The binder covers a surface where the target's β-strands, rich in hydrophobic side chains, run alongside acidic residues and a neighbouring helix. The target is a DUF4325 domain-containing protein from Candidatus Nitrosocosmicus oleophilus, possibly just one domain of it, and the binder is a nanobody of 117 residues. All structures and binding outcomes here are predictions, with no affinity measurements behind them.

Target sequence: MIAIHVIFIRDFISEDLKIKKSAATLVEKLIEDIPSNDIIIDFSNVNSITPEFVHQYLISKRKIKKEIHEVNLPSYVESIISKAQKSIKVT

Starting nanobody: EVQLVESGGGLVQPGGSLRLSCAASGGTVSTYLMGWFRQAPGKEREFVAAIRASLGLTAYADSVKGRFTISADNSKNTAYLQMNSLKPEDTAVYYCAKLNPDTDDDWGQGTLVTVSS

Predicted complex (target, then binder):
């Protein structure tokens, strides 16, 4: 735990976030290996995101024990994430 | 439930300084991940800075590094944003927030900063 680590998701995946495997790899392999417990993922300059990507991203977040925070989300993505978070918790 | 109240906004000339405050109730600022965000007219809200005061950790957006400093005072349960070398591009409503990993963030109502000659 040596910093609040900021990741620009476009730089690690793509400006178009649509492949579920990419979401899982980011969270479960890349972020898990970062020695920080506080992670901020910056969604600046993302052109598109699919619900499938979001759902896998959130599922993968629940598998690791870091505090991951999303910033600079486009408004419609905030809605997708909020709805997906509520759906996952019910199950 | 934590309640957050921002203050310290106002009109300032380019190159000036301003300190924003975020007073919290219903929780302990030093143990949270606290953030400052801003929203300029016609633009999306953007991240400015974050602090985990209990661990002495901070992070900043590139656009404000070297000019803005986030801090916290546990005795007053308050987070601060010191803004120096202000530019017209810094004009925005500034919001403080408690960042939550799995639920909606908690937000203040915002304080307006206008940088204009």
């Amino acid at each position: 735990m040596i910093a609040i680590h900021v990741i620009f998701i476009r730089d690690f995946i793509s400006e178009d976030l649509k492949i579920k495997k990419s979401a899982a790899t980011l969270v479960e392999k890349l972020i898990e290996d970062i020695p920080s417990n506080d992670i901020i993922i910056d969604f600046s300059n993302v052109n598109s995101i699919t619900p499938e990507f979001v759902h896998q991203y959130l599922i993968s977040k629940r598998k690791i024990k870091k505090e991951i925070h999303e910033v600079n989300l486009p408004s419609y993505v905030e809605s997708i994430i909020s709805k997906a978070q509520k759906s996952i918790k019910v199950t | 439930e934590v309640q957050l109240v921002e203050s310290g906004g106002g009109l300032v000339q380019p190159g000036g300084s301003l300190r924003l405050s975020c007073a919290a109730s219903g929780g302990t600022v030093s143990t949270y991940l606290m953030g400052w965000f801003r929203q300029a007219p016609g633009k999306e809200r953007e991240f400015v800075a974050a602090i985990r005061a209990s661990l002495g950790l901070t992070a900043y957006a590139d656009s404000v590094k070297g000019r803005f400093t986030i801090s916290a005072d546990n005795s007053k349960n308050t987070a601060y944003l010191q803004m120096n070398s202000l530019k017209p591009e810094d004009t925005a409503v500034y919001y403080c927030a408690k960042l939550n990993p799995d639920t909606d963030d908690d937000w203040g109502q915002g304080t307006l900063v206008t940088v204009s000659s």

Residues are numbered sequentially along each chain, with no antibody numbering scheme. In the starting model, the nanobody's CDR2 rests L57 on the target's I2, A3 and I4, and A59 on I4, while its R52 pairs with the target's D38 and E67. The binder's L33, L99 and P101 gather around the target's H69, and its framework residues F37 and F47 cover the target's V71. Each design changes one binder residue and is compared with the baseline, the best design so far, which is initially the starting nanobody.

With R52L, in CDR2, computed binding goes down sharply. The arginine forms salt bridges with the target's D38 and E67, whereas the leucine variant has no reliably predicted position on the target. Leucine is shorter and uncharged, so it probably leaves both carboxylates without a partner.

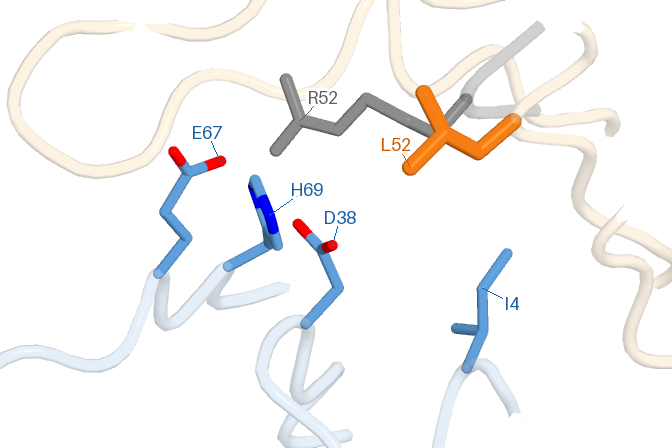
R52L is shown with the old side chain in gray, the new one in orange and the target's I4, D38, E67 and H69 in blue. These views use one predicted model apiece and draw its polar contacts as dashes; only those that persist from model to model count as bonds in the text.

Next door, I51V makes no appreciable difference to predicted binding. Isoleucine only grazes the target's I4, and valine, one carbon smaller, does the same. That carbon seems to contribute little, and the baseline keeps I51.

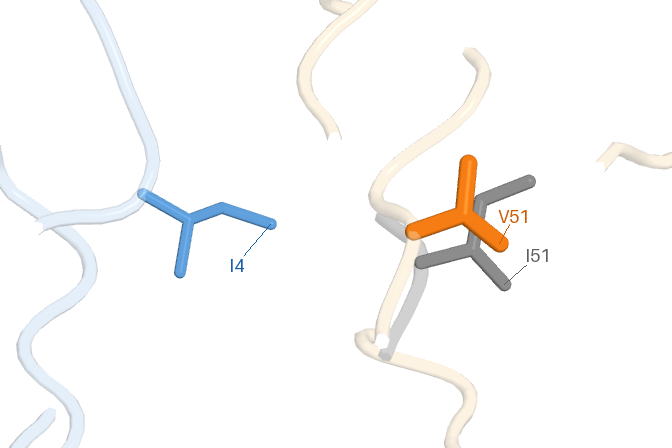
I51V is shown beside the target's I4.

A50E is computed to be highly unfavorable. This CDR2 alanine lightly touches the target's I4 and I40, and with glutamate the model cannot settle on a complex. A larger, charged side chain is likely a poor fit against two isoleucines, which offer nothing to make up for the water a carboxylate must shed.

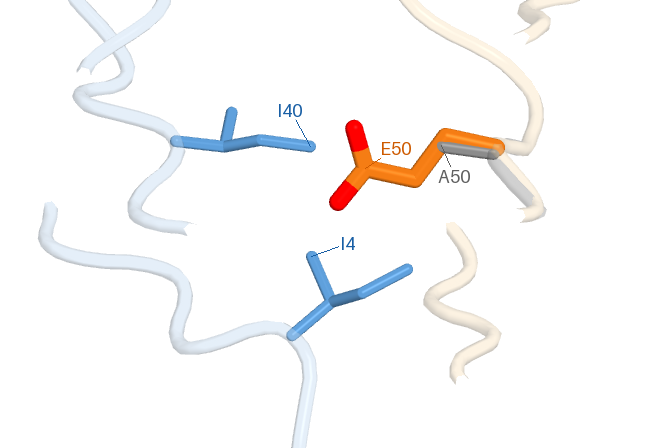
A50E is overlaid on the baseline's pose, near the target's I4 and I40.

The predicted effect of A50L is strongly negative too. Leucine matches the hydrophobic character of the target's I4 and I40, yet alanine's light contact again gives way to an uncertain docking. Since charged and nonpolar replacements fare alike, lack of room is the simplest inference.

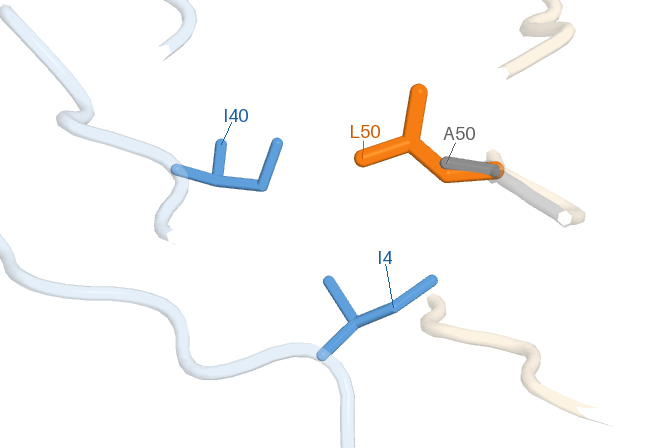
A50L is shown with the target's I4 and I40.

In CDR3, L99S is expected to give a much weaker binder. Leucine lies against the ring of the target's H69, and the serine variant yields no dependable complex. A small hydroxyl side chain presumably cannot supply the nonpolar surface that covers the histidine.

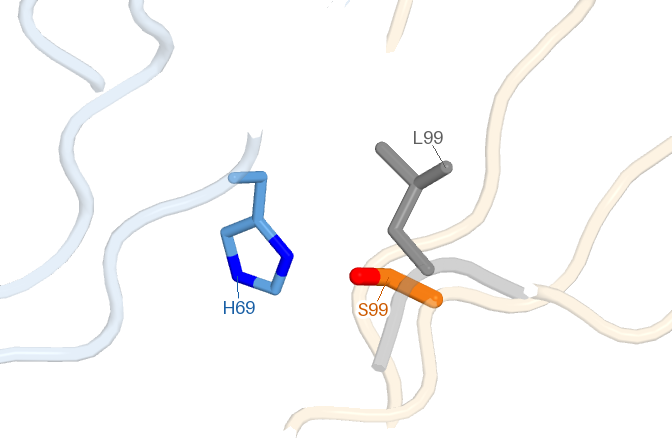
L99S is overlaid on the baseline's pose, beside the target's H69.

R52P sends computed binding steeply down. Like leucine, proline cannot form the salt bridges to the target's D38 and E67, and no clear binding arrangement emerges. Its ring may also strain the CDR2 backbone, but the missing positive charge is what both replacements share.

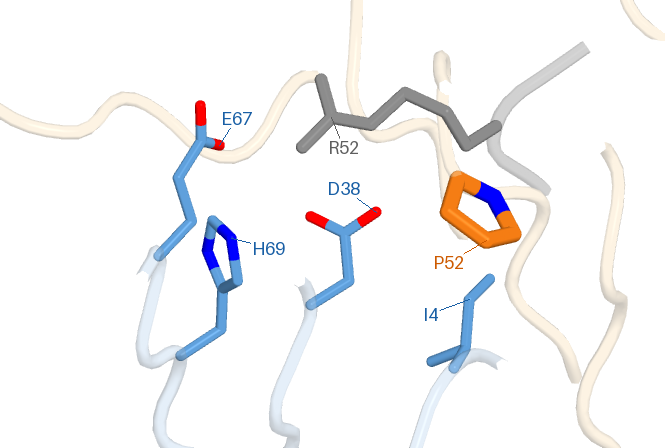
R52P is overlaid on the baseline's pose, with the target's I4, D38, E67 and H69.

For P101L, in CDR3, the predicted effect is large and negative. Proline sits against the target's E67 and H69, and its backbone makes a hydrogen bond to the target's K61. With leucine, the binder's placement becomes doubtful. Proline restricts backbone rotation, so it may hold the loop in the shape these contacts require.

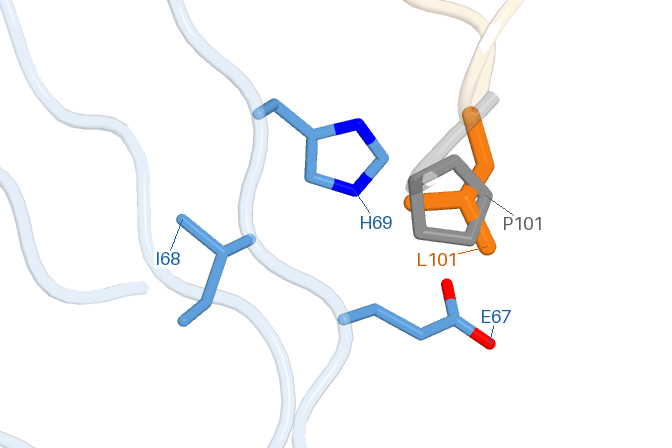
P101L is shown with the target's E67, I68 and H69.

L57F leaves computed binding about where it was. The CDR2 leucine lies across the target's I2, A3 and I4, whereas phenylalanine rests on A3 alone. This stretch near the target's N-terminus apparently accommodates an aromatic ring, but with no predicted gain, L57 stays.

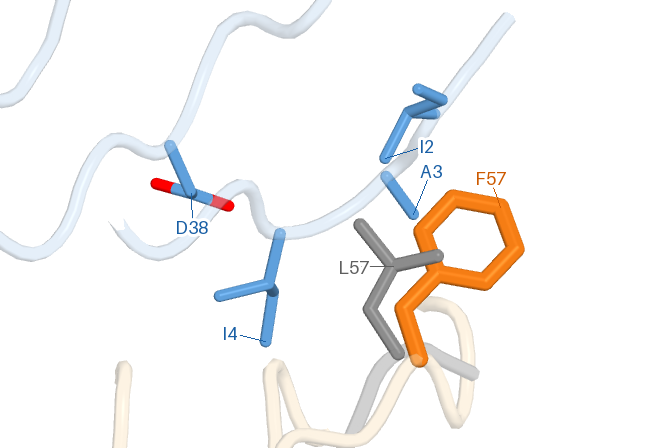
L57F is shown with the target's I2, A3, I4 and D38.

A59L, also in CDR2, is expected to be a much stronger binder. Alanine touches only the target's I4, while leucine keeps that contact and extends to V6, plausibly burying hydrophobic surface that a methyl group cannot reach. Elsewhere, the binder's D104 gains a hydrogen bond to the target's S82, and the binder's L33 loses its contact with I4, so the benefit may include a small resettling of the interface. A59L is carried forward in the new baseline.

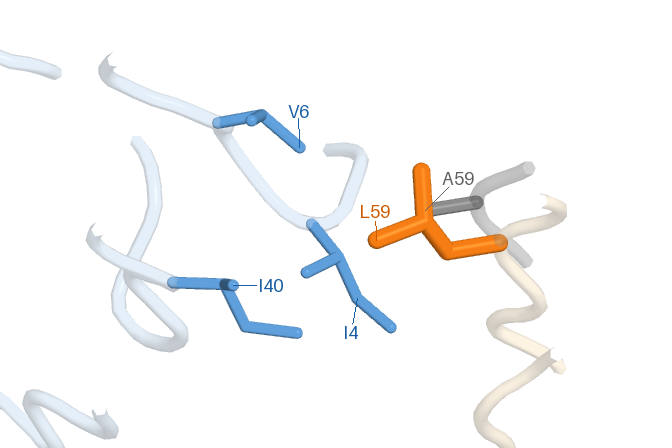
A59L is shown with the target's I4, V6 and I40.

On this baseline, T28N in CDR1 makes computed binding go down a long way. The threonine has no consistent contact with the target, yet the asparagine variant cannot be docked with any certainty. The contacts do not explain this result.

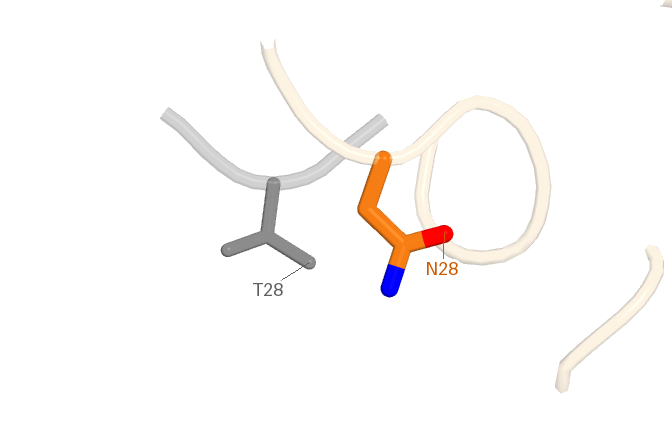
T28N is shown with no target residue close enough to be drawn.

L99F is computed to be very unfavorable. Leucine's contact with the target's H69 gives way to a complex too uncertain to interpret. Phenylalanine is hydrophobic, but it is also larger and flat. Taken with L99S, this suggests that the position needs leucine's size and shape as well as its nonpolar character.

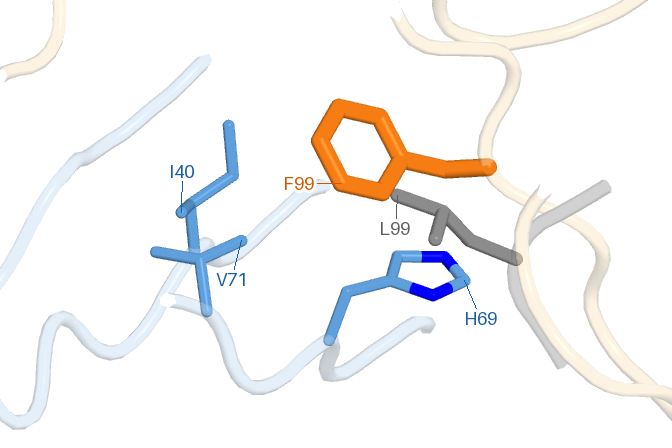
L99F is shown with the target's I40, H69 and V71.

The predicted effect of D105W, in CDR3, is heavily negative. The aspartate makes no lasting contact with the target, and the tryptophan variant finds no convincing way to sit on it. No lost contact accounts for this, though a large hydrophobic ring in place of a small acid could disturb the loop.

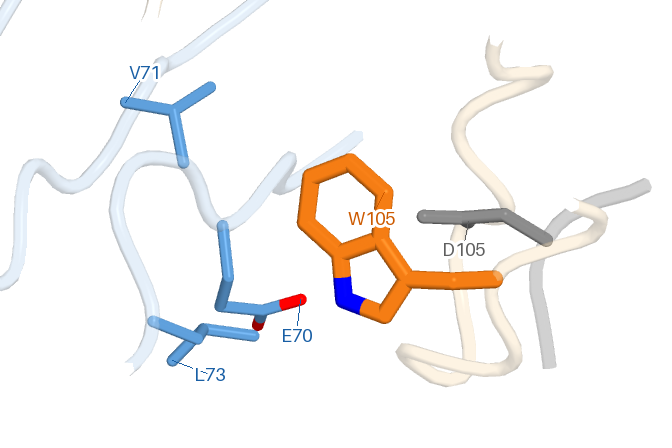
D105W is shown with the target's E70, V71 and L73.

N100E is expected to be a far weaker binder. This CDR3 asparagine just brushes the target's H69, and with glutamate the binding geometry is unresolved. The change adds length and negative charge in the vicinity of the target's E67, so repulsion is one possible cause, and an altered loop shape is another.

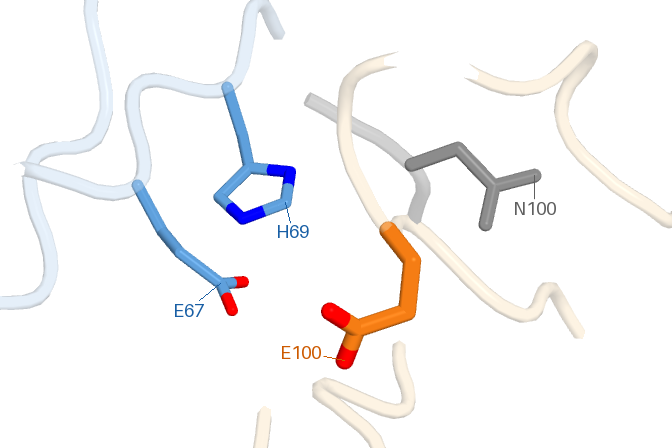
N100E is overlaid on the baseline's pose, near the target's E67 and H69.

With L57I, computed binding drops markedly. In the current baseline the leucine lies along the target's M1, I2, A3 and I4, but its isomer produces no trustworthy complex. Isoleucine branches right next to the backbone, while leucine and the tolerated phenylalanine branch one carbon farther out. Bulk close to the main chain may therefore be the problem, although L57F was tested before A59L was in place.

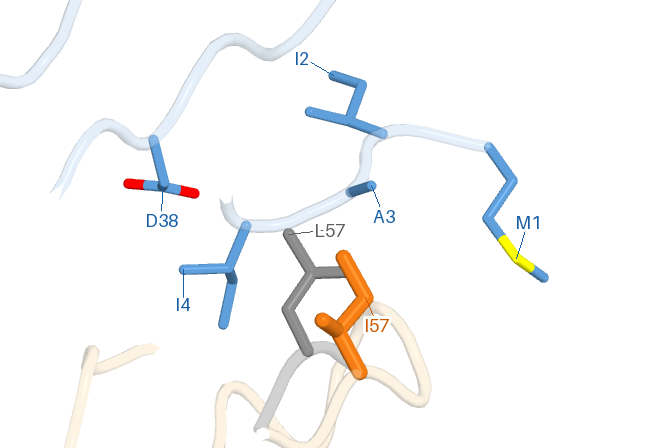
L57I is shown with the target's M1, I2, A3, I4 and D38.

P101L, now made alongside A59L, again has a strongly negative predicted effect. Proline still bonds to the target's K61 through its backbone and lies against E67 and H69, and leucine again leaves the docking in doubt. The added contact in CDR2 does not appear to compensate for this change in CDR3.

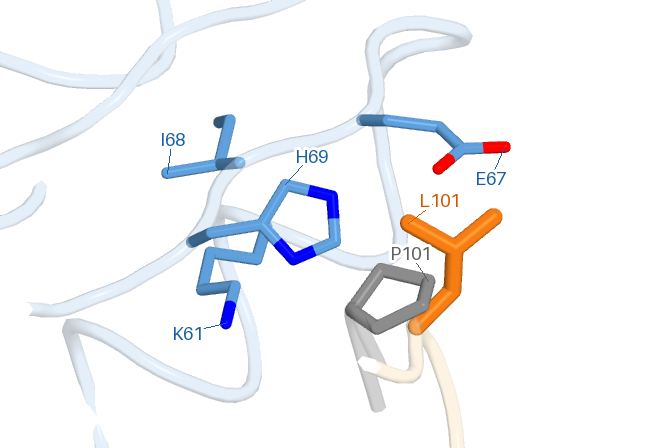
P101L is overlaid on the baseline's pose, with the target's K61, E67, I68 and H69.

Computed binding also falls a great deal with D105V. The aspartate has no persistent target contact to lose, yet the valine variant has no well-defined place on the target. Because valine is small, bulk alone cannot explain both results at this position. The aspartate may support the loop or favor contact with water, but the interface contacts leave the question open.

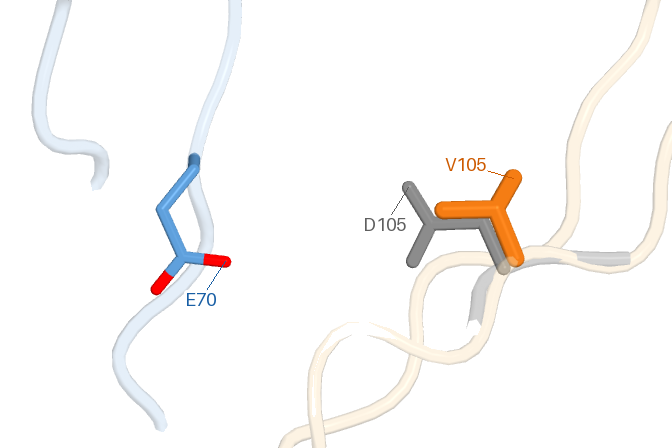
D105V is overlaid on the baseline's pose, near the target's E70.

P101E is computed to be deeply unfavorable. Proline's contacts with the target's K61, E67 and H69 are replaced by no credible arrangement. Glutamate could repel E67, but neutral leucine fares badly as well, so losing the compact, rigid ring is the explanation that best fits both.

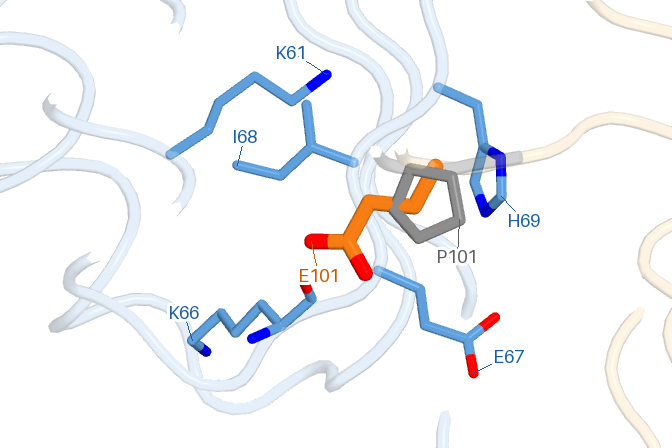
P101E is shown with the target's K61, K66, E67, I68 and H69.

With D102N, in CDR3, computed binding goes up. The aspartate only skims the target's R62, Q85 and K89, whereas asparagine lies against R62 and makes a backbone hydrogen bond with it. The binder's T103 also gains a backbone hydrogen bond to the target's Q85, and its D104 gains a hydrogen bond to the same residue.

An acid might seem the natural partner for arginine and lysine, but this one forms no steady salt bridge. A neutral amide of similar size is easier to draw out of water, which may let the loop settle closer to the target's helices. D102N joins A59L in the baseline.

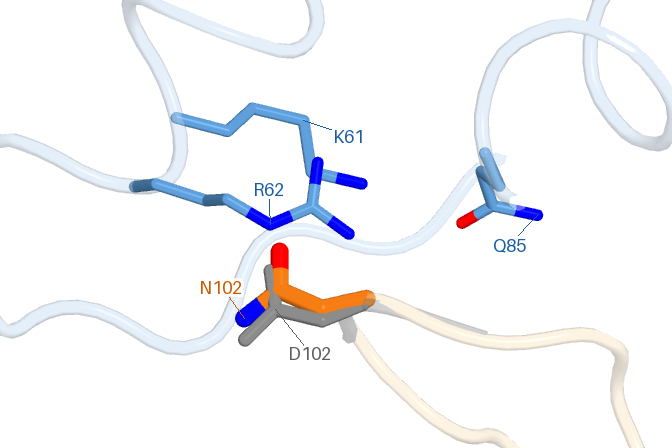
D102N is shown with the target's K61, R62 and Q85.

The predicted effect of D104E, in the same loop, is negative. Aspartate forms hydrogen bonds with the target's S82 and Q85 and a salt bridge with K86. Glutamate keeps the links to S82 and K86 but loses Q85, and the binder's T103 loses its backbone bond to Q85 too. The charge is the same, so the extra methylene probably shifts the loop out of register with the helix. The baseline keeps D104.

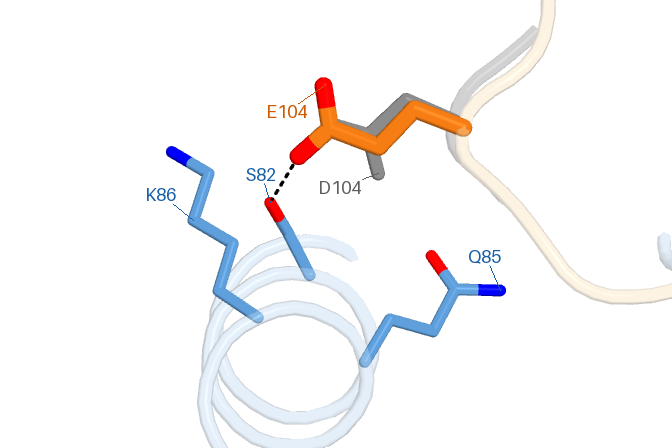
D104E is shown with the target's S82, Q85 and K86.

The best design overall is A59L/D102N, with a confidently modelled interface and much stronger predicted binding than the starting nanobody.

Final nanobody: EVQLVESGGGLVQPGGSLRLSCAASGGTVSTYLMGWFRQAPGKEREFVAAIRASLGLTLYADSVKGRFTISADNSKNTAYLQMNSLKPEDTAVYYCAKLNPNTDDDWGQGTLVTVSS

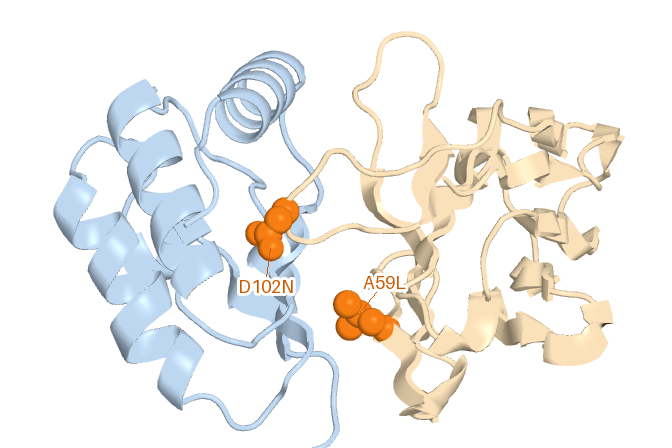
The final complex is shown with the target in pale blue, the binder in pale orange and the side chains that differ from the start as orange spheres.

The predictions favor a binder that covers the target's hydrophobic patch with closely fitted side chains. Leucine at binder position 59 reaches the target's I4 and V6, leucine at 57 follows I2 to I4 (with phenylalanine tolerated), and leucine at 99 covers H69, while position 50 does best as a small alanine. The binder's framework also takes part, with F37 and F47 on the target's V71, E44 at P74 and S75, and R45 paired with E78. These positions were never varied, so their preferences remain untested, as does that of the binder's L33 against H69.

Around that patch, the predictions favor arginine at binder position 52 for the target's D38 and E67, and proline at 101 beside K61, E67 and H69. They prefer a neutral amide at 102 against the target's R62, and a short acid at 104 for S82, Q85 and K86.

The changes to avoid, by these computations, are removing the charge at 52 or the ring at 101, enlarging 50, putting isoleucine at 57, making 99 polar or aromatic, placing glutamate at 100 and lengthening 104. The binder's T28 and D105 are also best kept, since the replacements tried are predicted to be costly even though neither residue holds a steady contact with the target.